User: What chemical problem does this site on the DUF4440 domain-containing protein pose? The binder is a 63-residue minibinder.

Target sequence: MTSKTDFWDLEKHFWTDGPGFYRDNMSRNAIMVFPAPVGLLSGQEIIDGIDDAPGWDDIEFEDRRKLEHGKFTVLSYRAGGRRTDGDSYSALCSTSYYKEGGRWKLFSHQQAVA

Starting binder: MKGLSSEEIIRLMEILFKEYRKAKRKGDPKAKYIKEILKILAEYLIKKNPKYKQLFQLFRFFI

The two are predicted to dock like this:
């Protein structure tokens, strides 16, 4: 039995893990779009912007959709999260993955915050 | 003289965030001070409008 990639588990790790996970699982030239002041980030800029602080403790994905086509997989979802200080967050998100050398790498990501 | 608008503060934060990323990549200790300035500006904006709190928590570089 061949193992299939659990893209929702992979996506959760990008929210919860630190820069090492990004270096291993993000495309070298990936792009991300965030509202100002973070704005547009690409490649190493994404890793450089990540703080050493812990990621999200409690993140849920709702309204999940997945499209797979060849070497591309696209996710869309509503993220609902909380950090240890008790504040909450909700955003509409999309992520694309591209298969490079037999491994799925994050290729793009964006968040829309209400 | 009036203080800076929220939009002006956000533009300043964009510049500082770019400088923070460069400093952090180089291991330059000024990254710590830039981060503290960013926190101060974020706290100021949150005080003016609490909607900014949610926005800044998503970027993983605010606490």
């Amino acid at each position: 039995m061949t193992s299939k990639t659990d893209f929702w588990d992979l996506e959760k790790h990008f929210w919860t893990d630190g820069p090492g996970f990004y270096r291993d699982n993000m495309s070298r030239n990936a792009i991300m779009v965030f509202p100002a002041p973070v704005g547009l980030l690409s490649g190493q800029e994404i890793i450089d912007g990540i703080d050493d602080a812990p990621g999200w403790d409690d993140i849920e994905f709702e309204d999940r959709r997945k499209l797979e086509h060849g070497k591309f997989t696209v996710l869309s979802y509503r993220a609902g999260g909380r950090r240890t200080d008790g504040d909450s967050y909700s955003a509409l998100c999309s992520t694309s993955y591209y298969k490079e050398g037999g491994r799925w790498k994050l290729f793009s990501h964006q968040q829309a915050v209400a | 003289m009036k203080g800076l608008s929220s939009e002006e503060i956000i533009r300043l934060m964009e510049i500082l965030f770019k400088e923070y990323r460069k400093a952090k990549r180089k291991g330059d200790p000024k990254a710590k001070y830039i981060k503290e300035i960013l926190k101060i500006l974020a706290e100021y904006l949150i005080k003016k409008n609490p909607k900014y709190k949610q926005l800044f928590q998503l970027f993983r570089f605010f606490i």

Expert: The site sets a greasy, proline-rich loop, target F34 to V38, beside acidic groups, including target E45, D48 and D87. A binder has to cover the nonpolar surface while leaving those charges with water or a partner. The starting design approaches with its first and third helices. All structures and binding outcomes here are a model's predictions, not measurements.

User: In the binder's third helix, L55 rests on target P35. What does L55Y do?

Expert: Predicted binding is unchanged, so the starting design remains the running best. Tyrosine keeps target P35 and reaches V113. There appears to be room for a ring, but no reward for it.

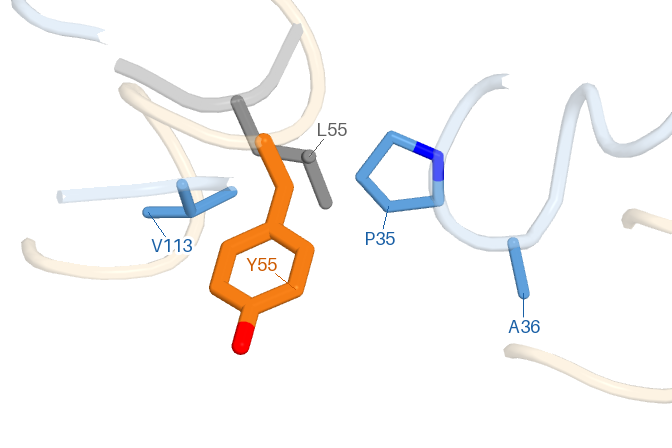
L55Y near target P35, A36 and V113, with the old side chain gray, the new one orange and target residues blue. In every panel, a dashed line is a polar contact in that particular model; a bond that most other predictions lack is treated as absent in the text.

User: Binder F17, in the first helix, lies against target V38, L41 and G49. What about F17M?

Expert: The mutant comes out level in the prediction and is set aside. Methionine touches target P37 and V38, giving up L41 and G49. A flexible nonpolar chain can apparently stand in for the ring.

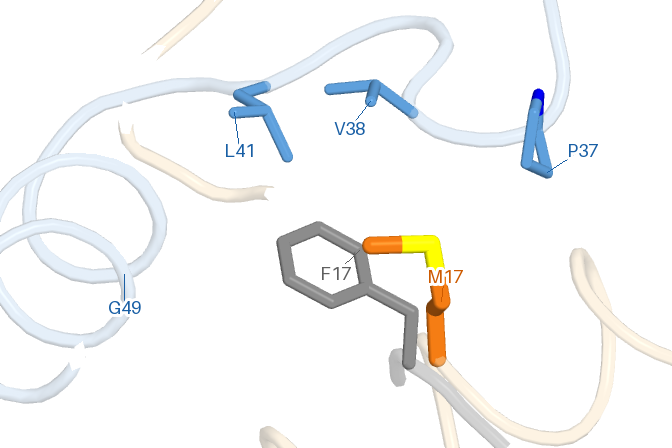
F17M with target P37, V38, L41 and G49.

User: Binder I10 touches target P37, and binder R60 hydrogen-bonds to the backbone of target W15 and D17. How does I10L+R60N fare?

Expert: There is no predicted gain or loss, and neither replacement stays. The binder shifts, its L10 only grazes target P37, and its N60 has no lasting partner. The original contacts may be dispensable, or offset by new ones from binder L58 and F61.

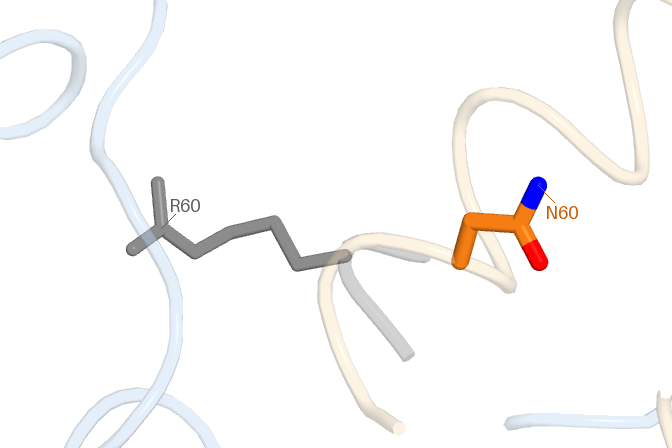
R60N, with the old binder overlaid on the new pose and no target residue close enough to draw.

User: Binder F59 covers target F34, P35 and V38, while binder F17 meets V38, L41 and G49. What happens with F17N+F59L?

Expert: This is a poorer predicted binder, and it is dropped. The model cannot place it confidently. Trading one ring for a polar amide and the other for a smaller chain probably weakens the nonpolar cover, though either could be responsible.

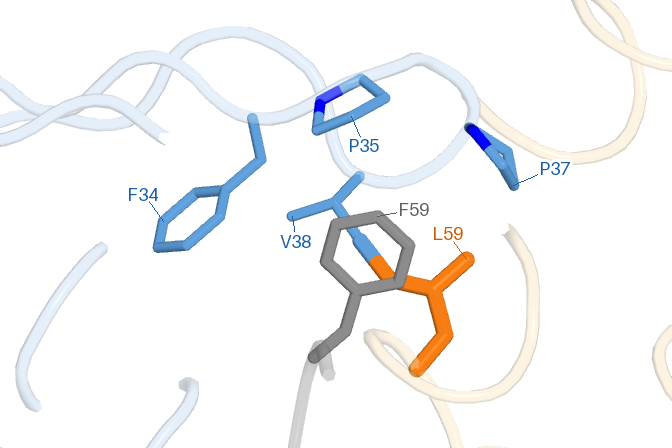
F59L with target F34, P35, P37 and V38.

User: Binder R21, in the first helix, lies along target L41, E45, D48 and G49. And R21L?

Expert: It brings a large predicted gain and becomes the running best. The binder repositions, with leucine against target D48 and G49. Binder K18 now forms a salt bridge with target E45 and a hydrogen bond to the L40 backbone. Arginine had no salt bridge here despite the nearby acids, so a compact nonpolar chain plausibly fits this helix surface better.

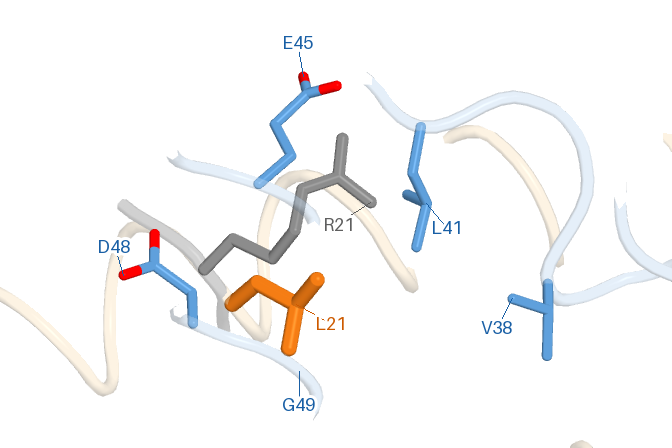
R21L with target V38, L41, E45, D48 and G49.

User: Binder Q57 now hydrogen-bonds to the backbone of target S88, and binder F61 touches target A53, P54 and R83. What comes of Q57N+F61G?

Expert: Predicted binding is improved, and both replacements carry forward. Asparagine keeps the bond to target S88, while glycine only brushes D52, P54 and R83. Removing the ring or shortening the amide may let the third helix settle closer, but their effects cannot be separated.

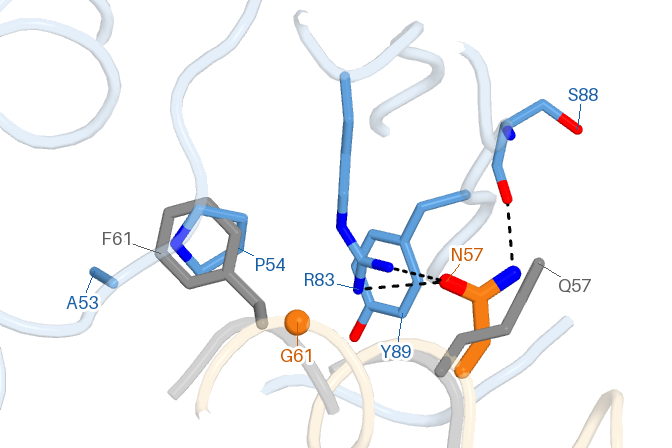
Q57N+F61G with target A53, P54, R83, S88 and Y89.

User: Binder S5 sits in a loop, with no regular target contact. Does S5T matter?

Expert: The prediction is essentially the same, so serine stays. Threonine also makes no lasting contact, as might be expected of a conservative swap away from the interface.

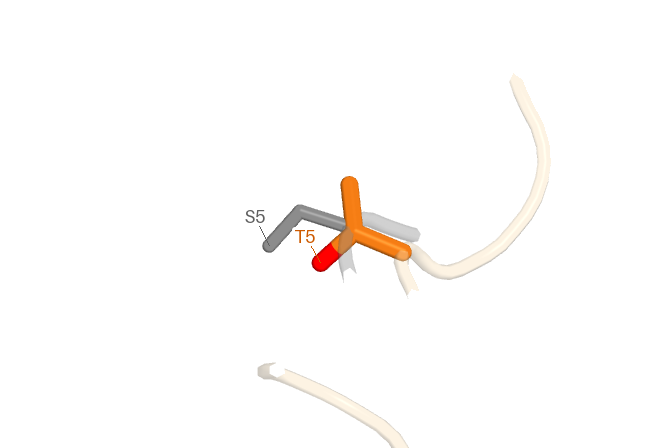
S5T, with no target residue near enough to draw.

User: Binder L21 touches target G49, binder K24 has a salt bridge to target D52, and binder F59 lies on target P37 and V38. What about L21E+K24R+F59Y?

Expert: The mutant is far less likely to bind, by the model, and is discarded. No reliable placement emerges. Glutamate could be repelled by the target's acidic helix, and tyrosine could bury a hydroxyl without a partner. Arginine keeps the charge, but none of the three is tested alone.

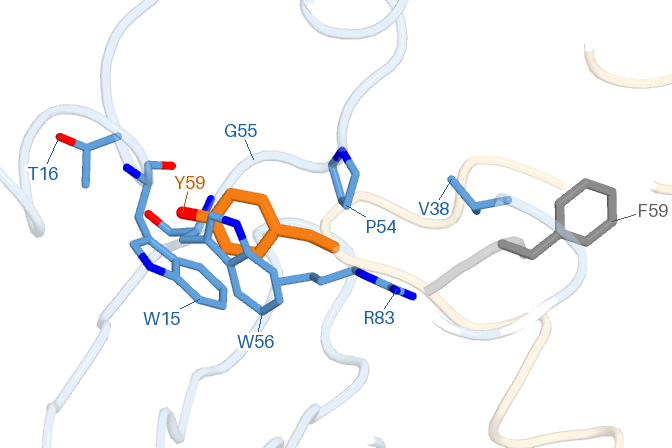
F59Y, overlaid on the earlier design's pose, with target W15, T16, V38, P54, G55, W56 and R83.

User: Binder L55 just brushes target A36 and V113, and binder L58 nestles against target F34, P35 and Y89. How does L55W+L58F do?

Expert: It comes out behind in the prediction, leaving the running best in place. Tryptophan touches target A36 and P37 and hydrogen-bonds to the A36 backbone, while phenylalanine adds V38. However, binder R25 loses target D48 and binder F56 loses target P37. The extra bulk may push other parts of the interface apart.

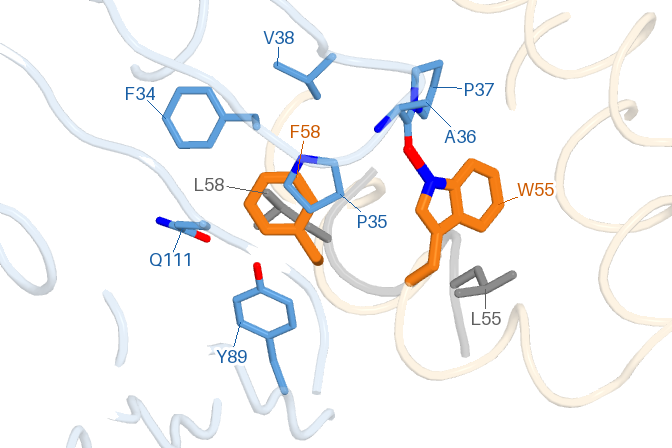
L55W+L58F with target F34, P35, A36, P37, V38, Y89 and Q111.

User: Binder Y20 grazes target D52, and binder F56 leans on target P37. What does Y20N+F56V give?

Expert: A predicted gain, making this the running best. Neither new residue keeps a target contact. Instead, binder I10 reaches target A36, and binder Q54 touches target V113 and hydrogen-bonds to the S90 backbone. Shedding one or both rings may let neighboring residues fit better.

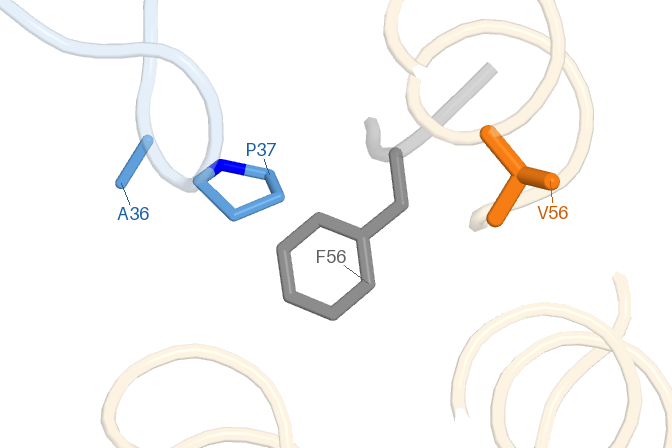
F56V with target A36 and P37.

User: Binder L21 rests on target D48, and binder L55 on target P35, A36 and P37. What about L21R+L55V?

Expert: Predicted binding is reduced, and both leucines stay. Arginine forms a salt bridge with target E45 and valine touches P35 and V113, but binder K18 and K24 lose their hydrogen bonds to the target backbone. That fits the earlier preference for leucine at binder position 21, although valine may contribute.

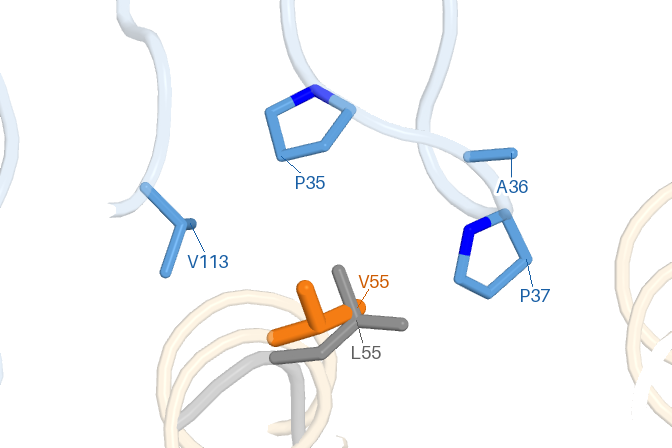
L55V with target P35, A36, P37 and V113.

User: Binder K53, in the third helix, is only just in touch with target D87. What does K53E do?

Expert: The mutant is neither a better nor a poorer predicted binder, and lysine remains. Glutamate has no persistent target partner. The position is probably exposed enough for water to accommodate either charge.

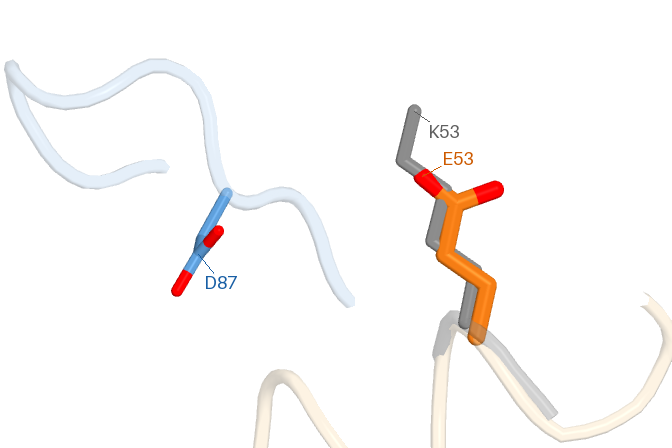
K53E with target D87.

User: Binder K18 donates a hydrogen bond to the backbone of target L40. And K18I?

Expert: That is a predicted loss, so it is not kept. Isoleucine makes no stable target contact, and binder L55 slips off target A36 and P37. Losing the hydrogen bond could matter, or a branched nonpolar chain may simply suit this polar spot poorly.

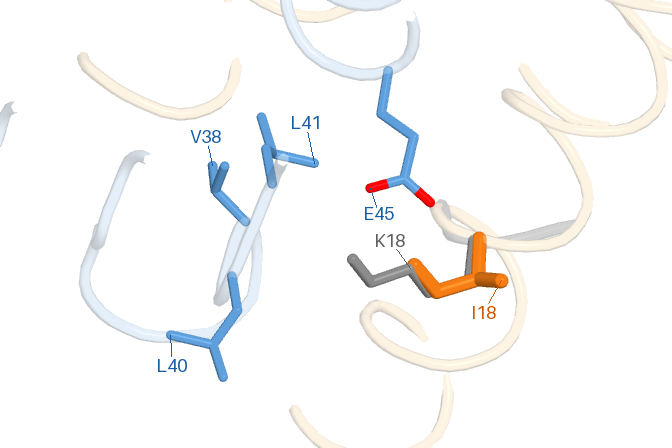
K18I with target V38, L40, L41 and E45.

User: Binder F59 lies on target P37 and V38, and binder F62 sits among target F34, V38, L41, G49 and I50. How does F59W+F62Y turn out?

Expert: It falls far behind in the prediction and is dropped. The model finds no dependable binding arrangement. Both replacements add size and a polar group, which these nonpolar surroundings probably accommodate badly, but the blame cannot be divided.

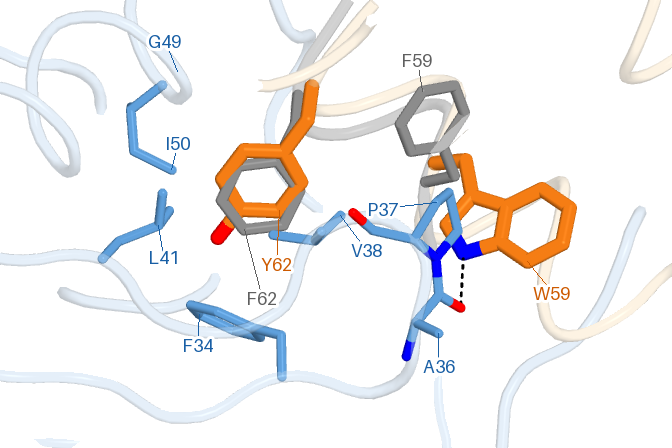
F59W+F62Y with target F34, A36, P37, V38, L41, G49 and I50.

User: Binder S6 and N20 have no regular target contacts, while binder L55 touches target P35, A36 and P37. What about S6A+N20H+L55N?

Expert: This is a better predicted binder, and it takes over as the running best. Alanine and histidine stay off the target, while asparagine hydrogen-bonds to the backbone of target A36. Binder R25 also regains target D48. A small amide may suit the exposed loop backbone, though tryptophan made a similar bond in a losing mutant, and the other two replacements could help by stabilizing the binder's helix.

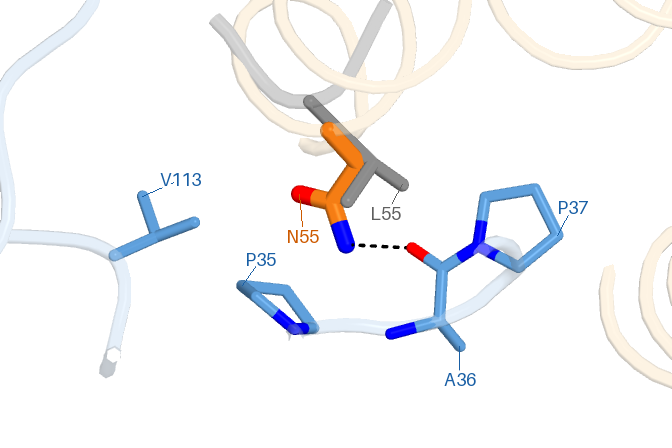
L55N with target P35, A36, P37 and V113.

User: Binder K18 bonds to the target L40 backbone and pairs with target E45, and binder R60 has a salt bridge to target D87. What happens with K18E+R60V?

Expert: Predicted binding holds steady, and the running best stands. Glutamate has no lasting contact, and valine scarcely reaches target R83. Both salt bridges vanish without evident cost, which the contacts do not explain. The K18I loss may therefore reflect something about isoleucine more than a need for lysine, although the surrounding design differs.

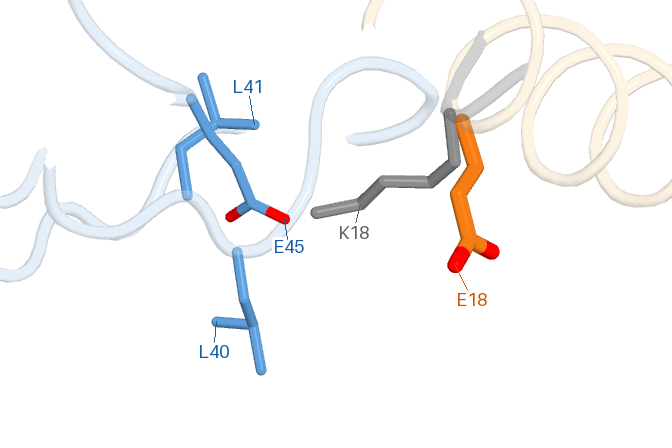
K18E with target L40, L41 and E45.

User: Binder M13 touches target P37, binder L58 covers target F34, P35, V38 and Y89, and binder F59 meets target P37 and V38. What does M13H+L58V+F59W do?

Expert: It gives a large predicted loss and is not adopted. Histidine hydrogen-bonds to the target P37 backbone, and valine loses Y89. Tryptophan moves to a different patch, including target F14, W15, F34, H109 and Q111, while binder Q54 and N57 lose their bonds to target S90 and R83. The larger ring may pull the third helix out of position, though it is not isolated here.

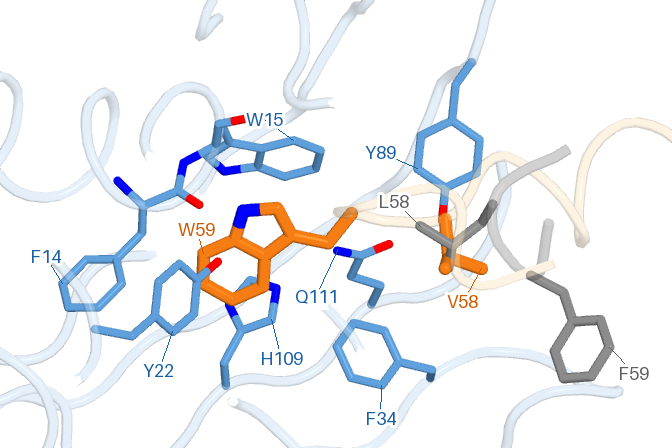
L58V+F59W, with the old binder overlaid on the new pose, and target F14, W15, Y22, F34, Y89, H109 and Q111.

User: Which design is best overall?

Expert: The one carrying S6A+Y20H+R21L+L55N+F56V+Q57N+F61G relative to the start. It is a far better predicted binder, with a confidently modelled interface.

Final binder: MKGLSAEEIIRLMEILFKEHLKAKRKGDPKAKYIKEILKILAEYLIKKNPKYKQNVNLFRGFI

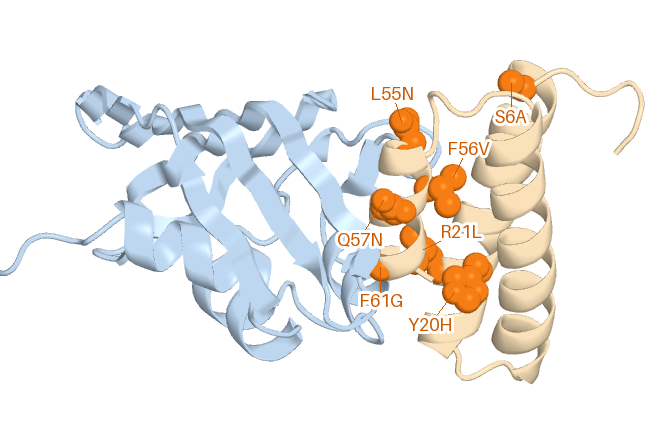
The final complex, with the target pale blue, the binder pale orange and side chains that differ from the start as orange spheres.

User: What does this target want from a binder?

Expert: The predictions favor nonpolar cover for the target's F34 to V38 loop, supplied by binder M13, F17, L58, F59 and F62. Methionine also serves at binder position 17. Every mutant altering F59 is predicted to bind less well, though each has other replacements too. The clearest single preference is leucine over arginine at binder position 21, against the target helix around D48.

Around that core, the model favors amides at binder positions 54, 55 and 57, bonding to the backbone of target S90, A36 and S88, and smaller side chains at binder 20, 56 and 61, all from combined replacements. Binder K18, K24, R25 and R60 pair with target acids, but at least the K18 and R60 bridges appear dispensable.

The predictions argue against charge at binder position 21, isoleucine at 18, and larger or more polar rings at 58, 59 and 62.